The target is a bacterial CopG family transcriptional regulator.

Target sequence: MVSQEKRIGVVALAIHDRQARAASVNSIISQYADLVVGRMGVPYRERGLSIIALLVDGNTDALGAMTGKLGNIPGVKVRSVLLTAAGRELSPKEDS

Starting nanobody, numbered sequentially along its chain: EVQLVESGGGLVQAGGSLRLSCVASGITISDDYLAWYRQPPGNERDWVATIEDGDIFYADSVKGRFTVSRDNAKNTLYLQMNSLEPEDTATYYCWDNDDDIWGQGTLVTVSS

Computed backbone of the complex, before any changes:
């Protein structure tokens, strides 16, 4: 049976030149605000870099859309760690 | 001298299929965050699909029609595009998040 699950996890953003990117990043996060349970940001001015961590809870389609749109912004890197099925690609046919 | 090279684009009639390839050199594409994007003529680049750590995500507009896969032995990311529509016309790019590397793109034109 194919299951459409909600996933809980973390989305991490590394943002180069945050001043230039902040409006675009915040606009996308706001579009997906119902996925976001918590948010933390740390400016690392010495490297011109900001880290944002989003605690997320939502379906995989919405998580993928948010992360994909964020990754499209120049100078923004995105990774996620999903707590349920992350890294379980040993038998991909069973999960679809 | 890290490169991603897309290929497989072309002209196809609506309802048709194409498979795009993205061959990487200078890096190993195994369990990295890899994604396909597309830029329709005269429009902004849009996200299409992502493979991350065994998870695959699709934009709503392509879900059920496009499939991402990876062949680690060939260091290649694929995008299988089925049931193509004229709105799928775009230059398609692959992207590697970890190295922030984009390919040069491959043009897909879908005629009605």
């Amino acid at each position: 049976m194919v299951s459409q699950e909600k996933r809980i996890g973390v989305v991490a953003l590394a943002i180069h030149d945050r001043q230039a990117r902040a409006a675009s990043v915040n606009s996308i996060i706001s579009q997906y605000a119902d996925l976001v349970v918590g948010r933390m940001g740390v400016p690392y001015r010495e490297r011109g870099l900001s880290i944002i961590a989003l605690l997320v809870d939502g379906n995989t389609d919405a998580l993928g859309a948010m992360t994909g749109k964020l990754g499209n912004i120049p100078g923004v890197k995105v990774r996620s760690v999903l707590l349920t099925a992350a890294g379980r690609e040993l038998s991909p046919k069973e999960d679809s | 001298e890290v490169q991603l090279v897309e290929s497989g684009g072309g002209l196809v009639q609506a309802g048709g299929s194409l498979r795009l390839s993205c061959v990487a050199s200078g890096i190993t594409i195994s369990d990295d965050y890899l994604a396909w994007y597309r830029q329709p003529p005269g429009n902004e680049r849009d996200w299409v699909a992502t493979i991350e750590d065994g998870d695959i995500f699709y934009a709503d507009s392509v879900k059920g029609r496009f499939t991402v896969s990876r062949d680690n032995a060939k260091n290649t990311l694929y995008l299988q595009m089925n049931s193509l529509e004229p709105e799928d016309t775009a230059t398609y790019y692959c992207w590697d998040n970890d190295d922030d590397i984009w390919g040069q793109g491959t043009l897909v034109t879908v005629s009605s």

All structures and binding effects described here were computed, not measured in a laboratory.

## Candidate 1: Asn97

The first mutation put methionine in place of the binder's Asn97, a CDR3 residue that lay against target Lys77 and hydrogen-bonded to the backbone of target Val78. With methionine engineered in, the binder was predicted to be a looser partner, and the starting design was kept. The variant could not be placed reliably on the target, perhaps because methionine lacks the amide suited to pairing with a strand's backbone.

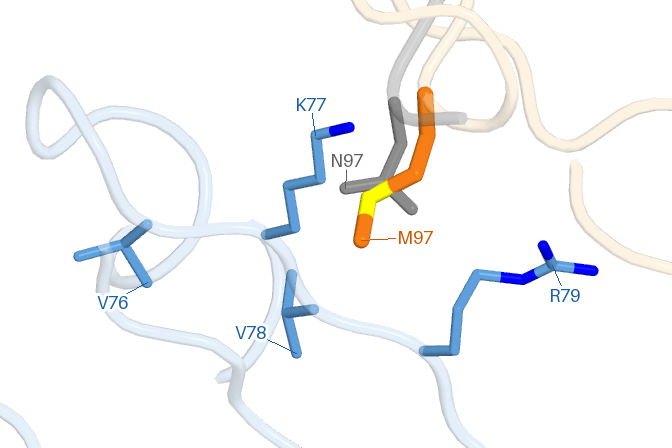
Methionine (orange) in place of Asn97 (gray), with target residues Val76 to Arg79 (blue). Each close-up shows one of several predicted models, with close polar atoms joined by dashes; the description keeps to bonds found in a majority of the models.

## Candidate 2: Asp100

Glutamate went in place of Asp100 in CDR3, which only grazed target Lys77. This variant was predicted to bind better and became the best design so far. Glu100 rested against Lys77, suggesting that the extra methylene helped it reach the lysine while preserving a complementary charge.

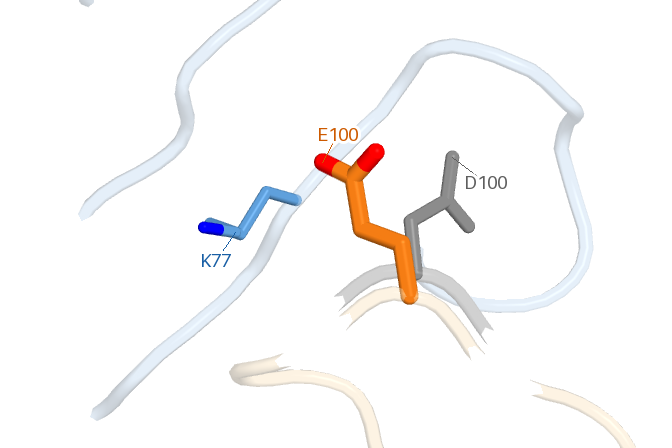
Glutamate in place of Asp100, with target Lys77.

## Candidate 3: Phe57

Threonine was tried in place of Phe57, whose ring extended from CDR2 to cover target Thr60, Gly64 and Leu82. With threonine installed, the binder was expected to be far inferior, and the mutation was dropped. No dependable binding arrangement emerged. A small, polar side chain probably could not fill the space between the target's helix and strand.

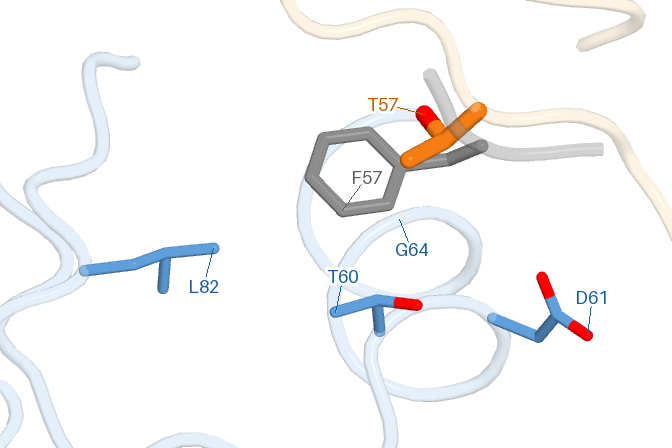
Threonine in place of Phe57, with target Thr60, Gly64 and Leu82.

## Candidate 4: Phe57

This candidate had glutamate in place of Phe57, over the same target patch. As modeled, the mutation greatly impaired binding, so phenylalanine stayed. The complex was again too uncertain to read, but burying a charge against a largely nonpolar surface was likely costly.

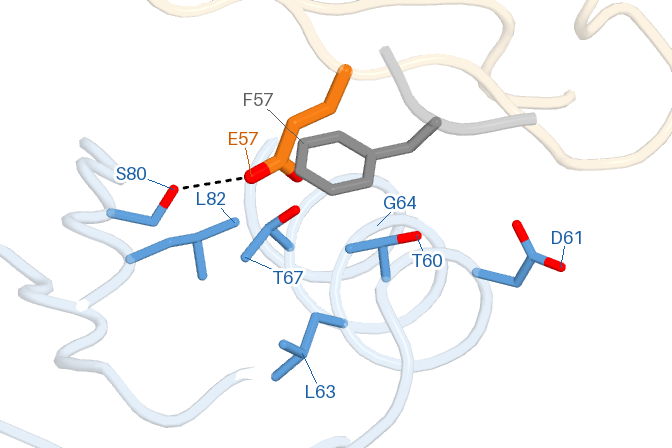
Glutamate in place of Phe57, with target Thr60, Asp61, Gly64 and Leu82.

## Candidate 5: Glu52

Glutamine went in place of Glu52 in CDR2, which formed a salt bridge with target Arg79 and hydrogen-bonded to both the backbone and side chain of target Ser80. This binder underperformed the best design so far in predicted binding and was set aside. Gln52 still touched both residues and held the backbone bond, but lost the salt bridge and the side-chain bond. Since the shape hardly changed, the carboxylate itself seemed to matter.

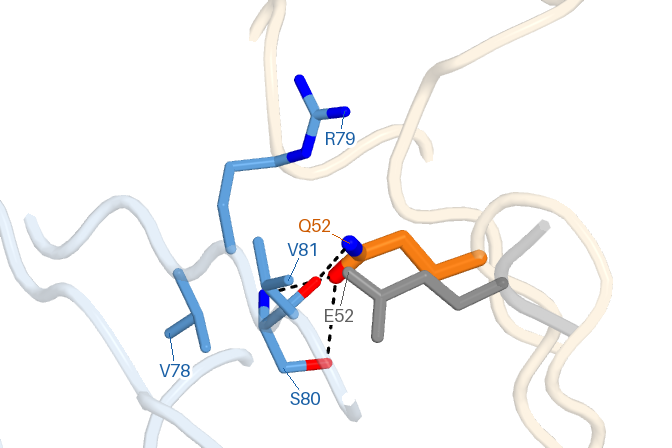
Glutamine in place of Glu52, with target Arg79 and Ser80.

## Candidate 6: Tyr33

Asparagine was put in place of Tyr33, a CDR1 residue that hydrogen-bonded to target Thr67 and leaned on Thr67, Val78 and Arg79. The prediction was for a much looser partner, and tyrosine was retained. The binder found no trustworthy position on the target. Although polar, asparagine was probably too short to reach Thr67.

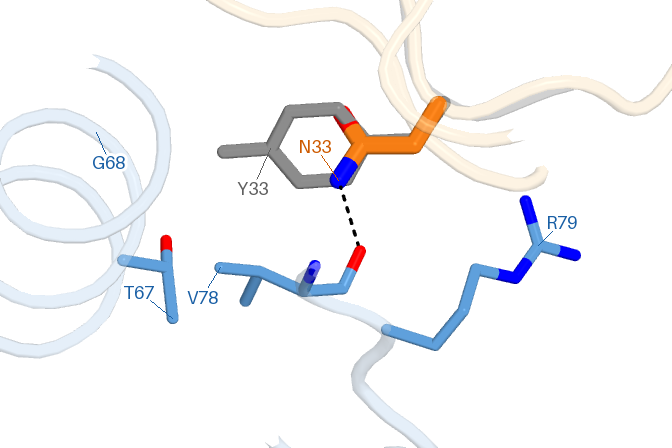
Asparagine in place of Tyr33, with target Thr67, Val78 and Arg79.

## Candidate 7: Ile56

Leucine went in place of Ile56, a CDR2 residue with no consistent target contact. The variant was computed to bind better and was carried forward. Leu56 just brushed target Thr60, while the binder's Asn97 lost its contact with target Lys77. These changes did not explain the gain.

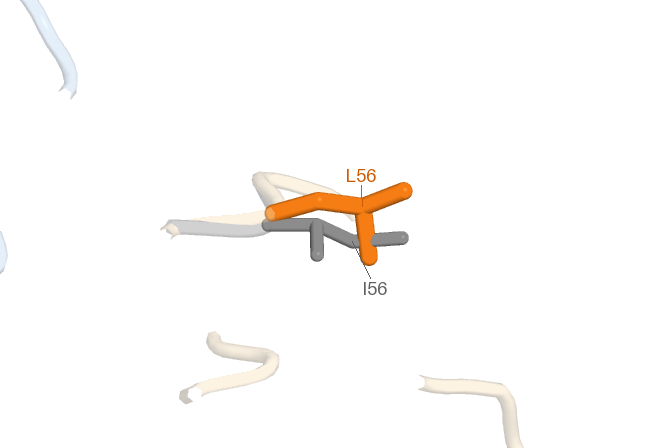
Leucine in place of Ile56, with no target residue near enough to draw.

## Candidate 8: Tyr33

Leucine was tried in place of Tyr33, which now touched target Thr67 and Arg79 and hydrogen-bonded to Thr67 and the Gly68 backbone. With leucine installed, the binder was predicted to be far inferior and was discarded. Only the Arg79 contact survived at this position, suggesting that hydrophobic contact could not replace polar bonds to the helix.

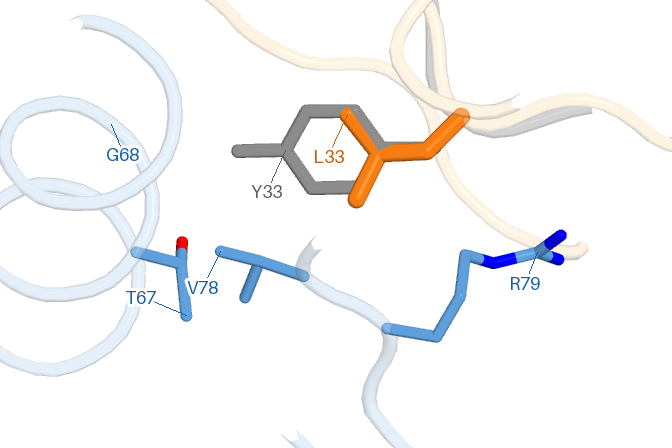
Leucine in place of Tyr33, with target Thr67, Gly68 and Arg79.

## Candidate 9: Tyr33 and Asp98

Tryptophan in place of Tyr33 came with phenylalanine in place of Asp98. The tyrosine bonded to target Thr67 and Gly68, while Asp98, in CDR3, had a salt bridge to target Arg79 and a bond from its own backbone to target Lys77. In the model the pair severely impaired binding, and neither was kept.

Trp33 lay against Thr67 and Gly68 without hydrogen-bonding, and Phe98 retained only the backbone bond. The binder's Asp53 also lost its salt bridge to Arg79. The missing polar contacts were a plausible cause, though the blame could not be divided between the mutations.

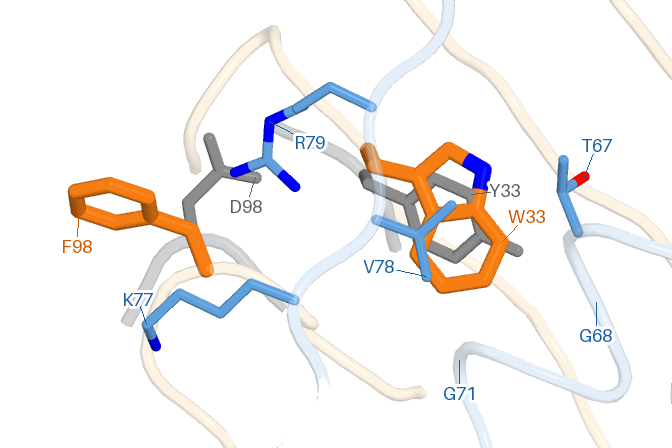
Tryptophan in place of Tyr33 and phenylalanine in place of Asp98, with target Thr67, Gly68, Lys77 and Arg79.

## Candidate 10: Tyr33 and Asp99

Arginine went in place of Tyr33, the partner of target Thr67, Gly68 and Arg79, and asparagine in place of Asp99, a CDR3 residue without lasting target contact. The binder carrying both outperformed the best design so far in predicted binding and replaced it.

Arg33 hydrogen-bonded to the backbone and side chain of Thr67 and lay along target Val78 and Arg79, while Asn99 remained unengaged. Arginine's long reach and hydrogen-bond donors may have suited Thr67, but neither mutation was tested alone.

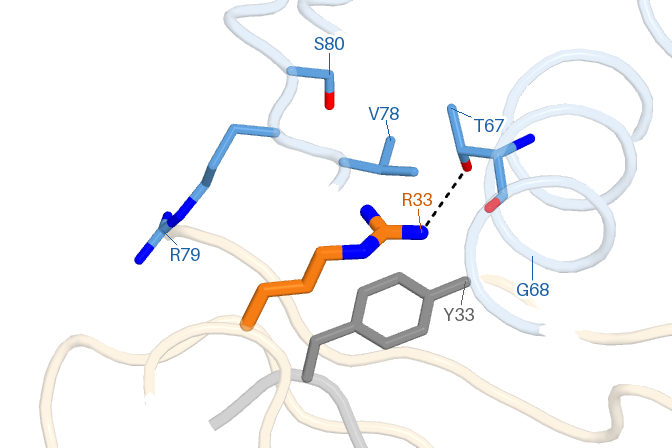
Arginine in place of Tyr33, with target Thr67, Val78 and Arg79.

## Candidate 11: Arg33

Tryptophan was then put in place of Arg33, the residue bonded to target Thr67. This made the binder a looser partner in the prediction, so arginine stayed. Trp33 touched target Thr67, Gly68 and Arg79 without hydrogen bonds. Salt bridges from binder Asp53 to target Arg79 and from binder Glu100 to target Lys77 also disappeared. New bonds from binder Trp95 and Asn97 to the target backbone apparently did not compensate.

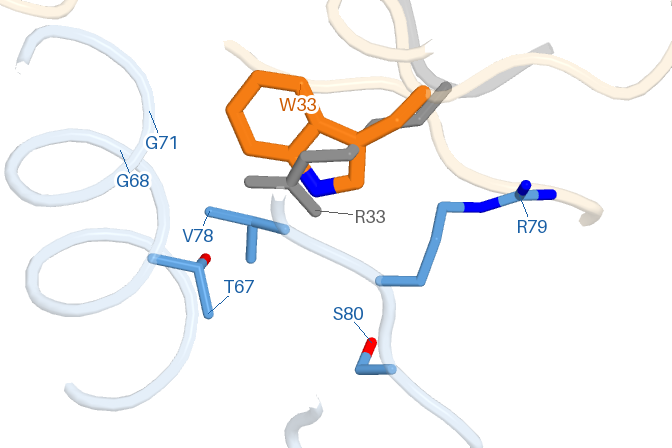
Tryptophan in place of Arg33, with target Thr67, Gly68 and Arg79.

## Candidate 12: Asp31

Glutamate went in place of Asp31, a CDR1 residue whose backbone hydrogen-bonded to target Arg79. The variant was predicted to bind about as well and was not adopted. The bond persisted, presumably because it did not depend on side-chain length.

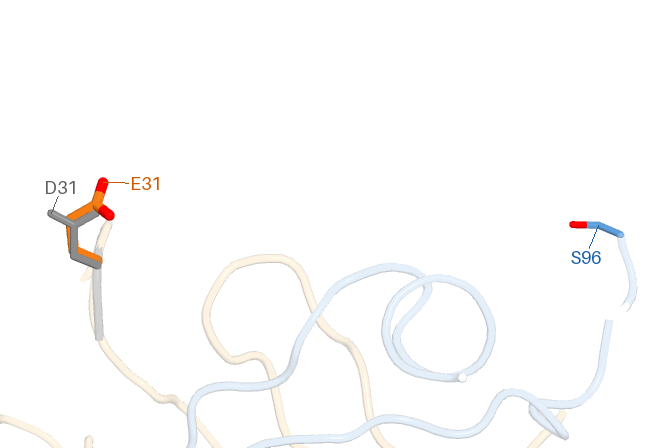
Glutamate in place of Asp31, with target Ser96.

## Candidate 13: Leu56

Phenylalanine was tried in place of Leu56, which by now had no stable target contact. With the ring installed, the binder was expected to be roughly equivalent, and leucine remained. Phe56 did not engage the target either, so the added bulk likely had nothing to settle against.

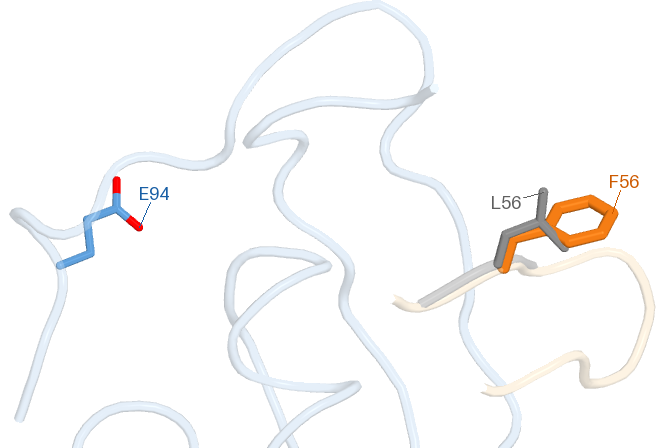
Phenylalanine in place of Leu56, with target Glu94.

## Candidate 14: Phe57

Valine went in place of Phe57, which still covered target Thr60, Gly64 and Leu82. The modeled mutation appeared to impair binding and was rejected. Val57 kept Thr60 and Gly64 but missed Leu82. That loss seemed to outweigh added contacts from binder Arg33 and Arg45 and relief of the like-charge approach between binder Asp60 and target Asp61. Being nonpolar may explain why valine cost less than threonine or glutamate had.

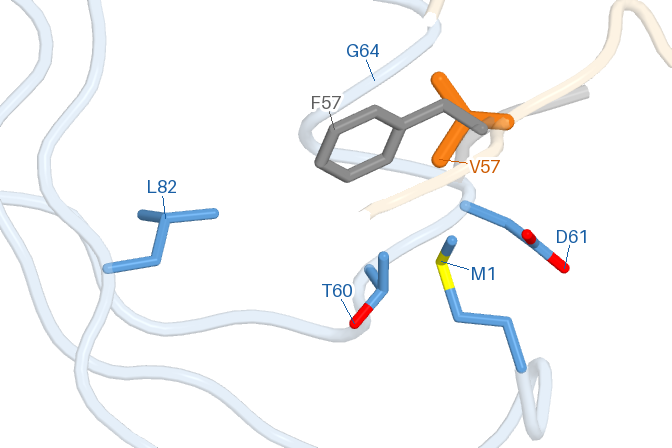
Valine in place of Phe57, with target Thr60, Gly64 and Leu82.

## Candidate 15: Asp55 and Glu100

Serine in place of Asp55 (CDR2) was combined with proline in place of Glu100 (CDR3). The two acids formed salt bridges with target Arg7 and Lys77, respectively. In predicted binding this candidate fell far short of the best design so far and was dropped.

Ser55 scarcely reached Arg7, Pro100 had no regular target contact, and binder Asp98 lost its backbone bond to Lys77. Removing the charge pairs probably hurt, and proline may have distorted the loop, but the individual effects were not separable.

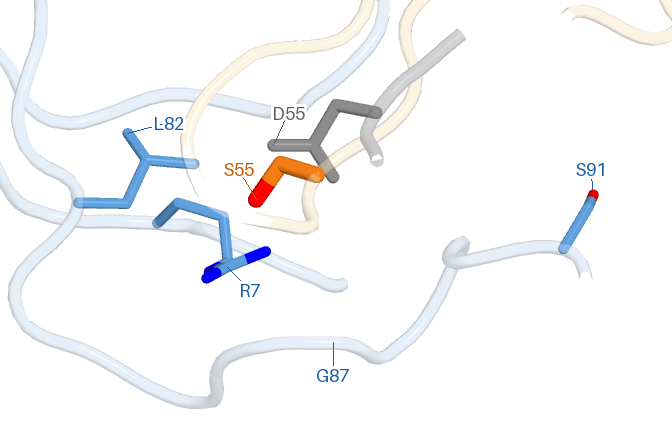
Serine in place of Asp55, with target Arg7 and Leu82.

## Candidate 16: Tyr58

Histidine went in place of Tyr58, a CDR2 residue that lightly touched target Asp61. The binder was predicted to be an essentially unchanged partner, and tyrosine was kept. His58 gave up the contact, while binder Arg45 gained a bond to the backbone of target Asn72. The glancing contact probably contributed little.

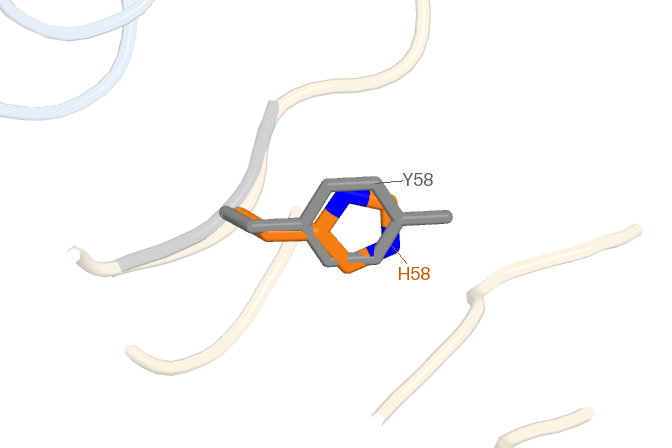
Histidine in place of Tyr58, with no target residue near enough to draw.

## Candidate 17: Gly54 and Leu56

Lysine in place of Gly54 accompanied tyrosine in place of Leu56, at CDR2 positions lacking persistent target contact. The variant was computed to bind about as well, and neither mutation was retained. Binder Glu52 gained packing against target Arg79, but both new side chains stayed unengaged, which likely explains the tolerance.

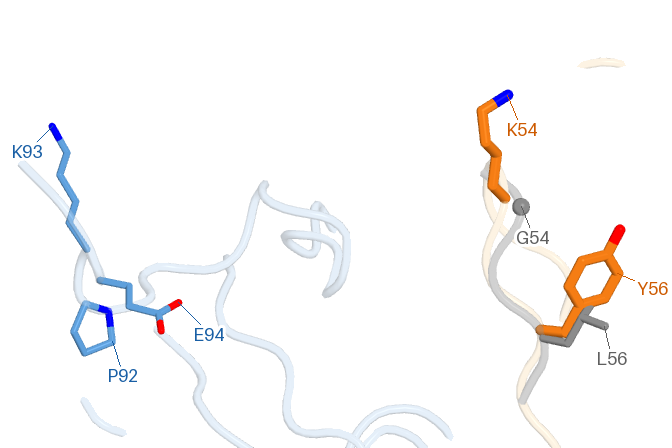
Lysine in place of Gly54 and tyrosine in place of Leu56, with target Pro92, Lys93 and Glu94.

## The resulting design

The best design overall was candidate 10, with glutamate in place of Asp100, leucine in place of Ile56, arginine in place of Tyr33 and asparagine in place of Asp99. It was predicted to bind far better than the start, with a confidently modeled interface.

Final sequence: EVQLVESGGGLVQAGGSLRLSCVASGITISDDRLAWYRQPPGNERDWVATIEDGDLFYADSVKGRFTVSRDNAKNTLYLQMNSLEPEDTATYYCWDNDNEIWGQGTLVTVSS

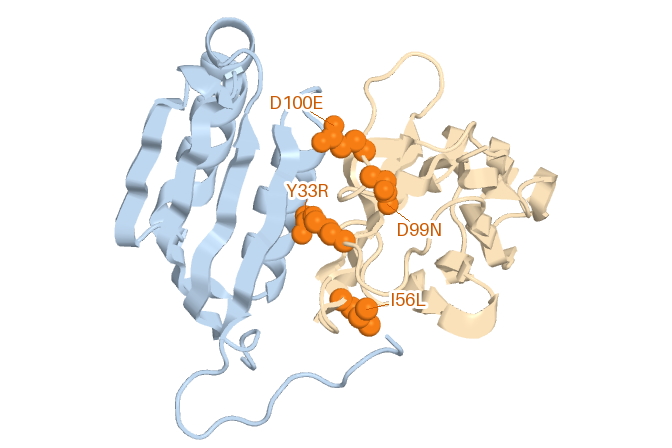
The final complex, with the target pale blue, the binder pale orange and the mutated side chains as orange spheres.

## What the predictions favored

Against the target's basic strand residues, the predictions favored acidic binder side chains: Glu52, Asp53 and Asp98 around Arg79, Asp55 at Arg7, and Glu100 at Lys77. Single mutations supported charge at 52 and length at 100, whereas the case for the others rested on contacts or paired mutations. Asparagine, bonded to the target's Val78 backbone, was preferred to methionine at 97.

Against the helix, they favored a long hydrogen-bond donor at binder position 33, arginine or tyrosine, reaching target Thr67, and a large nonpolar ring at 57 spanning to target Leu82. Framework residues Tyr37, Arg45, Trp47 and Lys63 also met the helix but were never varied.

The changes to avoid were smaller or charged residues at 57, short or mainly hydrophobic ones at 33, and removal of the salt-bridging acids. Binder positions 31, 54, 56 and 58 tolerated the mutations tried, although the predicted advantage of leucine over isoleucine at 56 remained unexplained.